Mutational analysis of a minibinder against DNA-binding protein HU

The target was DNA-binding protein HU from Mycoplasmatota.

Target sequence: MNKRELIVAASENTGKPQVLIEEVFDEIQRLIIEELVKKNTVSISGFGTFWVIEKPESQRINYFTKEKIVVAAKTEPKFRFSNVFKAQVNRY

Starting binder sequence: SKKEYIKFLIKELQDMMNYFVNTKNPSKKVIKEFKKTVEKLLKITDDEDDLDIIGALASEVKDELEERGVSLYKELFKIVEELLEKID

Modelled complex:
Amino acid sequence: MNKRELIVAASENTGKPQVLIEEVFDEIQRLIIEELVKKNTVSISGFGTFWVIEKPESQRINYFTKEKIVVAAKTEPKFRFSNVFKAQVNRY
Amino acid sequence: SKKEYIKFLIKELQDMMNYFVNTKNPSKKVIKEFKKTVEKLLKITDDEDDLDIIGALASEVKDELEERGVSLYKELFKIVEELLEKID
């Protein structure tokens, strides 16, 4: 199931127009990204938590070859499912 | 306000997580400060979103230590494991 199929199903289940659902979903996604760009954390209760880690430019050595590797500075987005979400997926 | 203090402590926790991710031999002082900061937060909030953020940051520290081999960072790894057990 892709984004389009999710929007269609949500429209059918709620009675809301697909255009409205897509607009609201896209705005929520944009807001999450904007917070992560600011280096903030986003928690969605019952779903999961988004955060970032920041790694400066560095060097590391390949343990087997002993070669130095330059690792560029980057911001990595991270996600963790909430325990509630995990429990619902495993509901029995 | 209490809400602003919680945000401040969460920001400090995130800064310490980034320190652990980026520091080969983390200071014992910062390891103890990480534990103290989580303990302060757990005393002043029971909000699910706050607890999820604390758990996510602690889990990131744990994952980093496991990639490096926990024997070099045994004290920090133990502190993180104990905190995750208390949160969950």

All structures and binding effects described here were predicted by computation, and none was measured.

The first design, D49T/E60W, was less likely to bind than the starting binder, by the model. Both positions lie in binder helix 3. D49 had hydrogen-bonded to target S43 and the backbone of S45, while E60 had rested against target W51 and I53 and formed a salt bridge with K78. The variant could not be placed reliably. Branched threonine may have missed the hydrogen bonds, or the bulky, uncharged tryptophan may have fitted poorly.

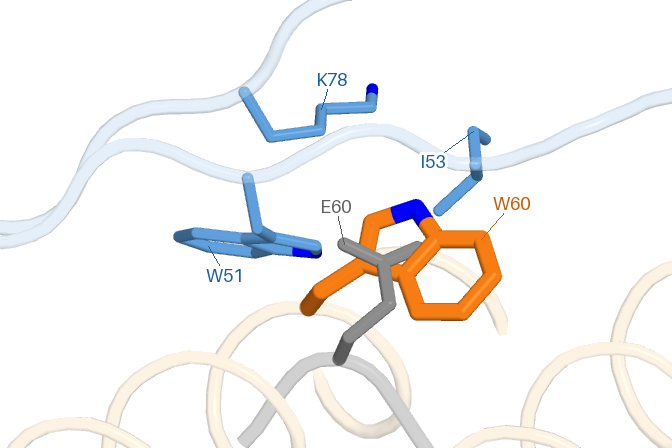
E60W near target W51, I53 and K78, with the old side chain in gray, the new one in orange and target residues in blue. Here and below, any dashes link polar atoms that lie close in one sampled model; the text counts only contacts that most of the models share.

Q14Y/M17L/E60W was predicted to destabilize the complex. In binder helix 1, Q14 had hydrogen-bonded to the backbone of target K39, and M17 had lain against target W51 and I53. No dependable binding mode emerged. The tryptophan shared with the first design was a plausible cause, although replacing an amide with a ring, or flexible methionine with branched leucine, could also have contributed.

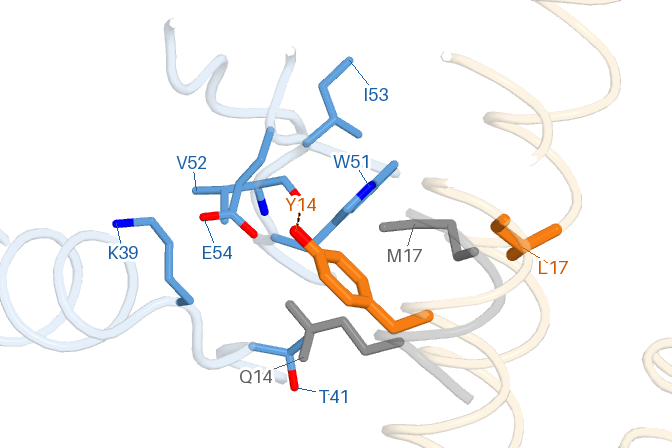
Q14Y and M17L with target K39, T41 and W51 through E54.

E48Q/D49N left the predicted likelihood of binding about the same and was not retained. Both mutations turned an acid in helix 3 into its neutral amide. Q48 lost the hydrogen bond that E48 had made to target S45. N49 kept the hydrogen bond and packing with target S43, though not the bond to the S45 backbone. Negative charge therefore appeared dispensable here.

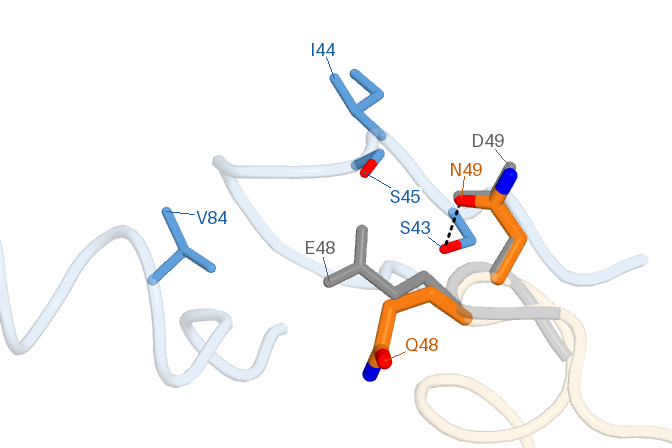
D49N and E48Q beside target S43, I44, S45 and V84.

With A56W/S59Y/E60R, the model rated binding as less likely. In the starting binder, A56 sat against target T49, W51 and R80, and S59 also touched R80. The position of the variant on the target was uncertain. Large rings may have held helix 3 away from the target's strands, and arginine would have put a positive charge where E60 had paired with target K78.

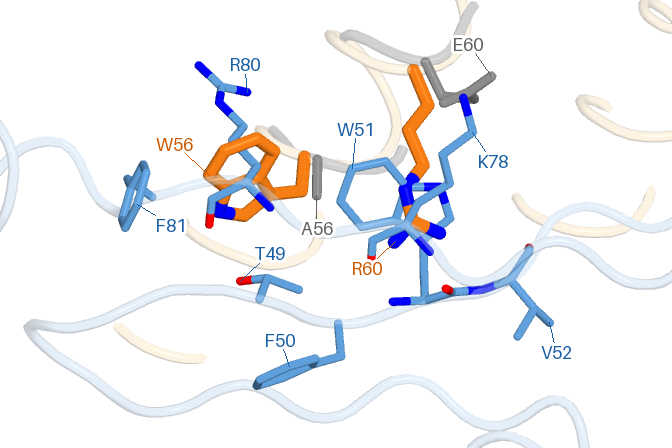
A56W and E60R, overlaid on the earlier design's pose, with target T49, W51, K78, R80 and neighbors.

For V21G/E48Y, the prediction was a less stable complex. Binder V21 had only grazed target I53 and K55, whereas E48 had hydrogen-bonded to target S45, and the variant had no well-defined placement. Because that bond had been lost without evident cost in E48Q/D49N, the bulk of tyrosine or a loosening of helix 1 by glycine seemed a likelier explanation.

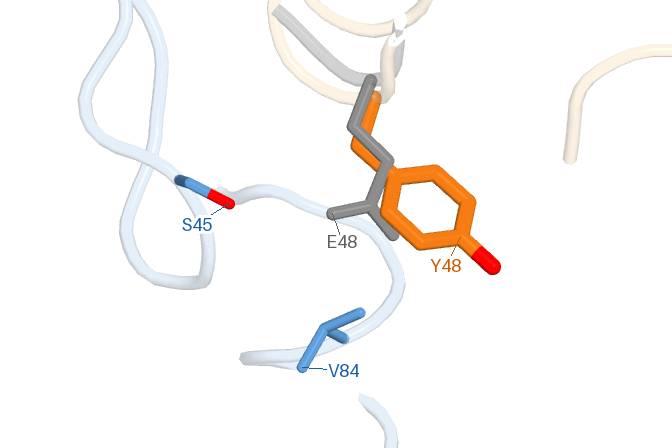
E48Y next to target S45 and V84.

Q14R/D49E lowered the modelled likelihood of binding. It altered binder residues that had hydrogen-bonded to the target backbone, Q14 at K39 and D49 at S45, and the model did not settle on an interface. Glutamate keeps the charge of aspartate but is longer, so its failure alongside the tolerance of asparagine suggested that reach mattered at position 49. Arginine could also have been unfavorable so close to a target lysine.

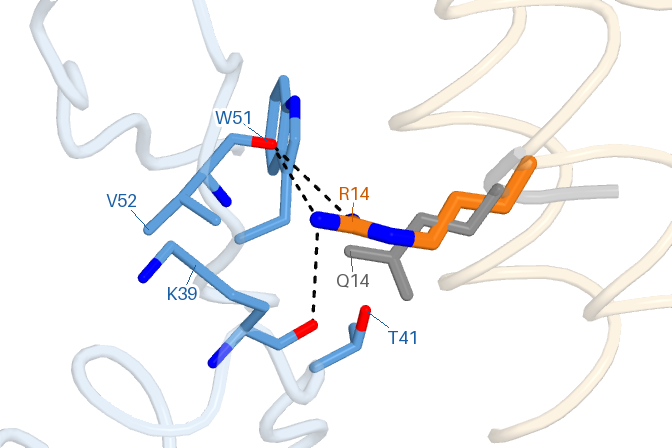
Q14R with target K39, T41, W51 and V52.

A56Q/E60R was predicted to destabilize the complex, and the starting binder remained the best design so far. No trustworthy arrangement was obtained. Glutamine is smaller than the tryptophan tried earlier at binder position 56, but may still have overfilled the space that alanine occupied against target T49 and W51. Since the charge reversal near target K78 was present again, the two effects could not be separated.

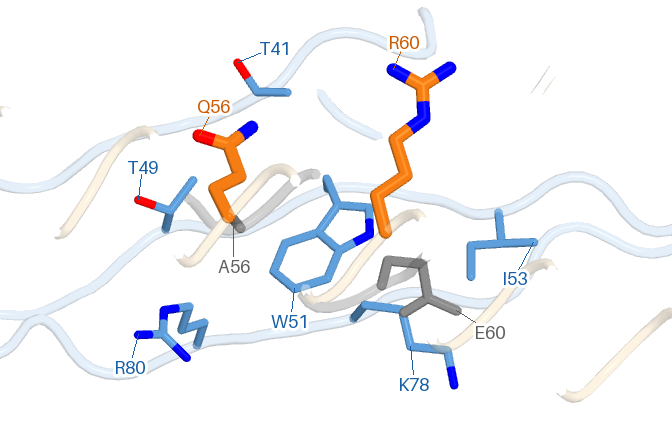
A56Q and E60R among target T41, T49, W51, I53, K78 and R80.

The K11Y/E60N design was less likely to bind, by the model. K11, in binder helix 1, had made only marginal contact with target K39. Asparagine at position 60 removed the charge that had paired with target K78 and shortened the side chain lying against W51 and I53. The variant's docking was too uncertain to show which mutation was responsible.

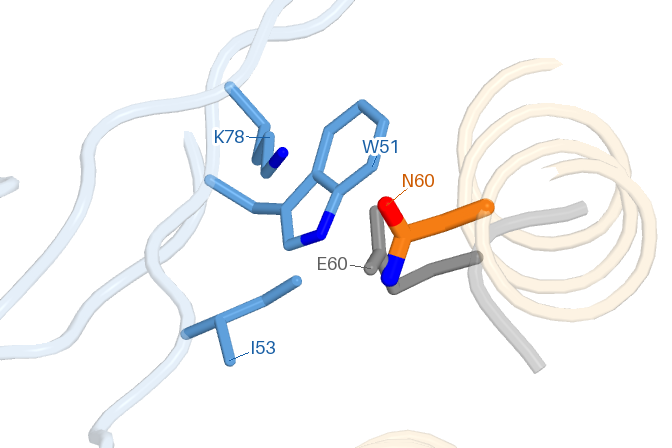
E60N facing target W51, I53 and K78.

G55A/L57Y was predicted to stabilize the complex and became the best design so far. Binder L57 had contacted only target W51. Y57 preserved that contact and also packed against and hydrogen-bonded to target T41, while binder E60 gained packing with target K78. A ring tipped with a hydroxyl plausibly suits a site where an aromatic residue adjoins a polar one. A55, like the glycine before it, merely brushed target R80, but may have helped by stiffening helix 3.

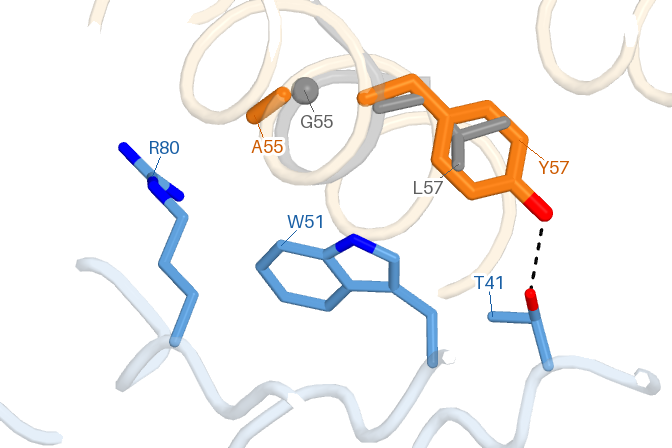
L57Y and G55A with target T41, W51 and R80.

Adding E60S/I87L to that design made binding more likely, by the model, and both mutations were carried forward. S60 gave up the salt bridge with target K78 and the packing with target I53, but stayed against W51 and formed a hydrogen bond to it. In binder helix 4, I87 had lacked a persistent contact, whereas L87 hydrogen-bonded through its backbone to target N83. The salt bridge was thus not essential. A very small polar side chain may fit beside W51 better than the tryptophan, arginine or asparagine tried earlier, although the gain could also have come from L87.

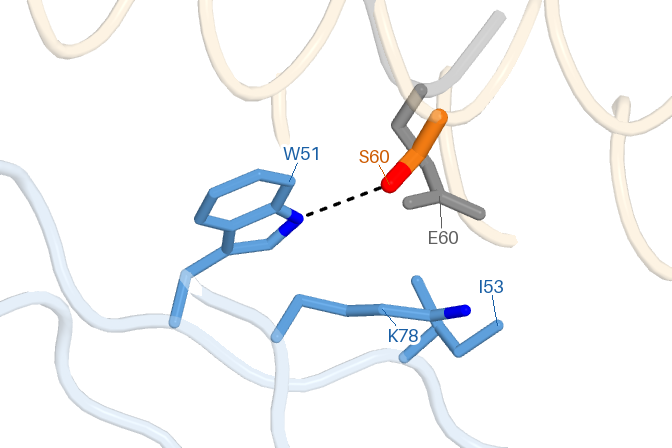
E60S alongside target W51, I53 and K78.

Q14E/N18D was predicted to destabilize the complex severely relative to the best design so far. Binder Q14 and N18 had hydrogen-bonded to the backbone of target K39 and E54, respectively, and the variant yielded no credible interface. Amides can donate hydrogen bonds to backbone carbonyls, whereas the similarly shaped carboxylates cannot, which could account for the result. D18 may also have been repelled by target E54.

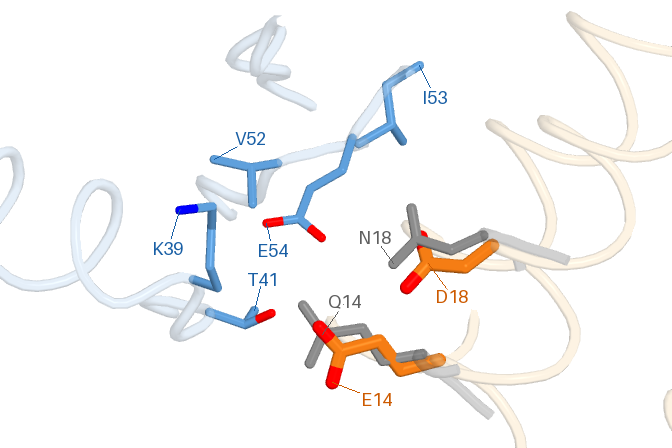
Q14E and N18D with target K39, T41, V52, I53 and E54.

By the model, Q14K/Y57L/D88N was far less likely to bind. K14 maintained the hydrogen bond to the target K39 backbone. L57 still touched target W51 but lost the tyrosine's contacts with T41, and N88, at the binder's C terminus, lost a salt bridge that D88 had by then formed with target R80. Elsewhere, binder M17 slipped off target W51, while binder V21 and S60 gained packing with target I53, and A56 with R80. These gains evidently did not compensate. The result was consistent with an important role for Y57, without isolating it.

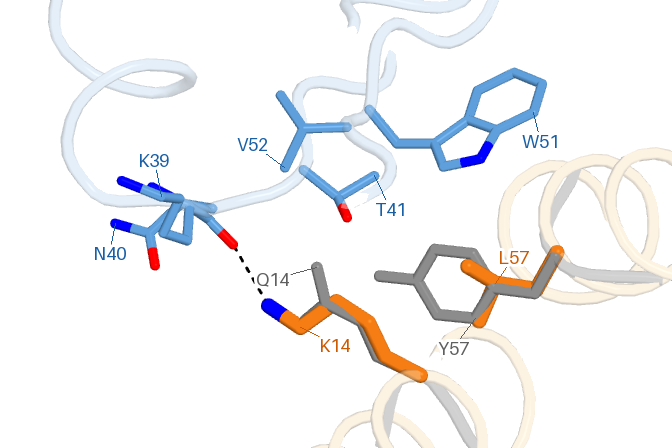
Q14K and Y57L near target K39, N40, T41, W51 and V52.

A large predicted loss of stability followed from M17I/A55E/Y57D. Binder M17 and Y57 had both packed against target W51, with M17 extending to target I53 and Y57 to T41, while A55 lay at the fringe near R80. The model could not position this variant with confidence. Aspartate probably left the aromatic site underfilled and placed a charge against W51, and branched isoleucine may not have matched the reach of methionine.

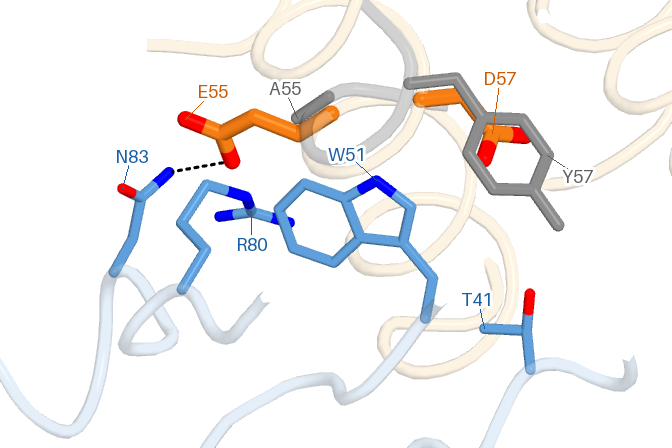
A55E and Y57D with target T41, W51, R80 and N83.

A55V/A56L made binding much less likely, by the model. Binder A55 had scarcely contacted target R80, but A56 had fitted against target T49 and W51, and the variant's binding mode was unresolved. Leucine at position 56 fared poorly like tryptophan and glutamine before it, pointing to size rather than polarity as the constraint. Valine, which favors helices less than alanine does, may have added to the loss.

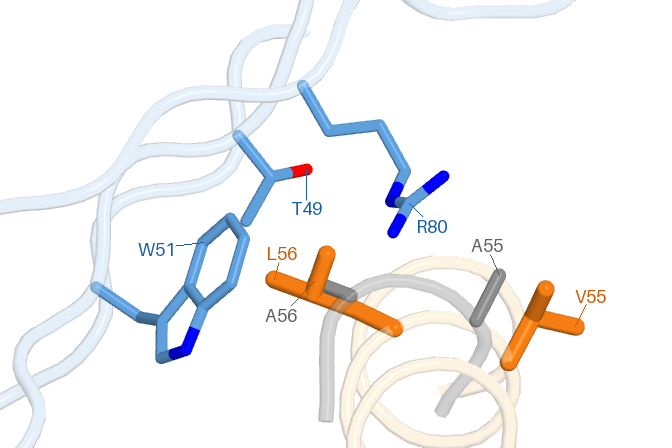
A56L and A55V beside target T49, W51 and R80.

The D15K/D49N/D88N design was predicted to stabilize the complex and replaced the best design so far. N49 preserved the contacts of D49 with target S43 and the S45 backbone and added a hydrogen bond to the S45 side chain. Binder E48 gained packing with S45 and a hydrogen bond to the backbone of target G46, and binder K11 formed one with target N40. Asparagine both donates and accepts hydrogen bonds, which may suit these serines, although D49N had brought no gain when paired with E48Q. K15, like D15, had no lasting contact, so contacts did not explain any part it played. N88 again gave up the salt bridge with target R80, making that loss an unlikely sole cause of the Q14K/Y57L/D88N result.

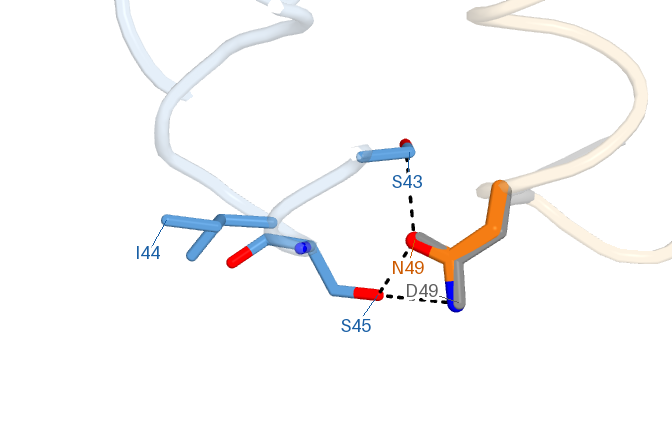
D49N with target S43, I44 and S45.

E48H/N49L was predicted to destabilize the complex strongly. H48 kept neither of the contacts of E48 with target S45 and G46. L49 still packed against target S43 and S45 but formed no hydrogen bonds, and binder K11 lost its bond to target N40. Leucine resembles asparagine in shape, so the result suggested that filling this polar site was not enough.

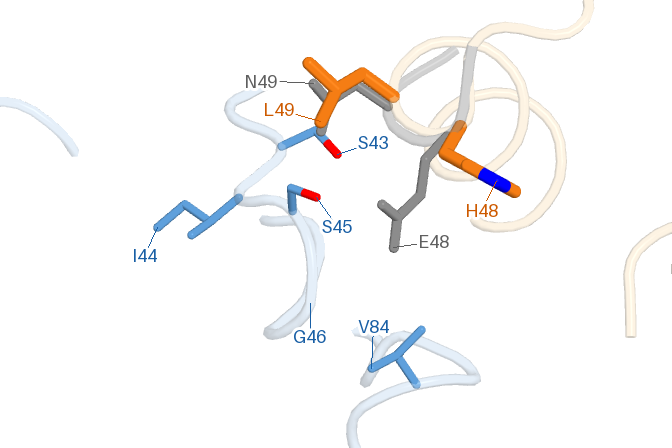
N49L and E48H near target S43 through G46 and V84.

With A56K/L87M, binding was far less likely, by the model. Binder A56 had lain against target T49 and W51, and L87 had made a backbone hydrogen bond to target N83. No reliable complex was obtained. Methionine could in principle keep a backbone interaction, so the likelier cause was the long, charged lysine in a tight site near target R80.

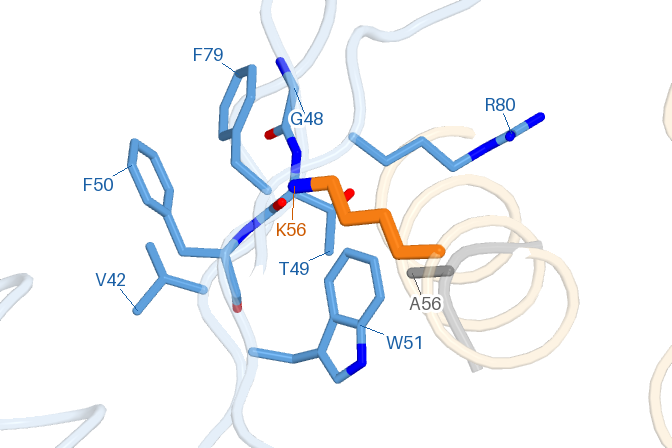
A56K, overlaid on the earlier design's pose, with target T49, W51, R80 and surrounding residues.

The best design overall carried D15K/D49N/G55A/L57Y/E60S/I87L/D88N. By the model, it was far more likely to bind than the starting binder, and its interface was predicted with confidence.

Final binder sequence: SKKEYIKFLIKELQKMMNYFVNTKNPSKKVIKEFKKTVEKLLKITDDENDLDIIAAYASSVKDELEERGVSLYKELFKIVEELLEKLN

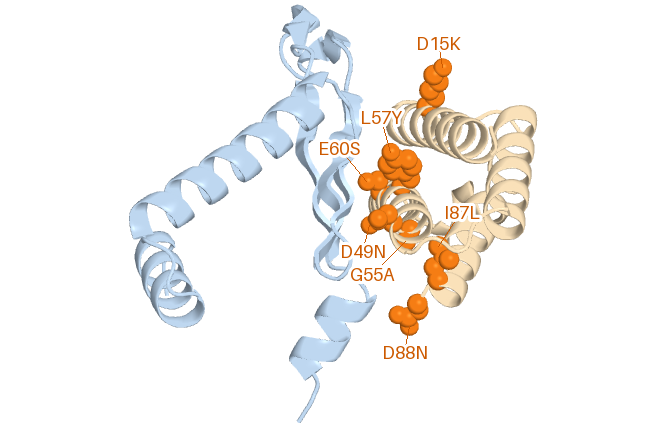
The final complex, with the target in pale blue, the binder in pale orange and side chains that differ from the start as orange spheres.

Taken together, the predictions favored a close fit of binder helices 1 and 3 around target W51, although mutations were always tested in combination and individual roles remained inferences. The preferred side chains were methionine at binder position 17, alanine at 56, tyrosine at 57 to span target W51 and T41, and a small hydrogen-bonding serine at 60. Binder I53, which was never varied, packed against target T41 and S43. Around this core, the model favored amides at binder positions 14 and 18 for the target backbone at K39 and E54, asparagine at 49 for S43 and S45, and glutamate at 48 for S45 and G46. Binder K11, N22 and the backbone of L87 added hydrogen bonds at the edges, while salt bridges to target K78 and R80 appeared dispensable. The predictions argued against anything larger than alanine at 56, bulky or positive residues at 60, loss of the ring at 57, acids at 14 and 18, rings at 48, and longer, beta-branched or nonpolar side chains at 49.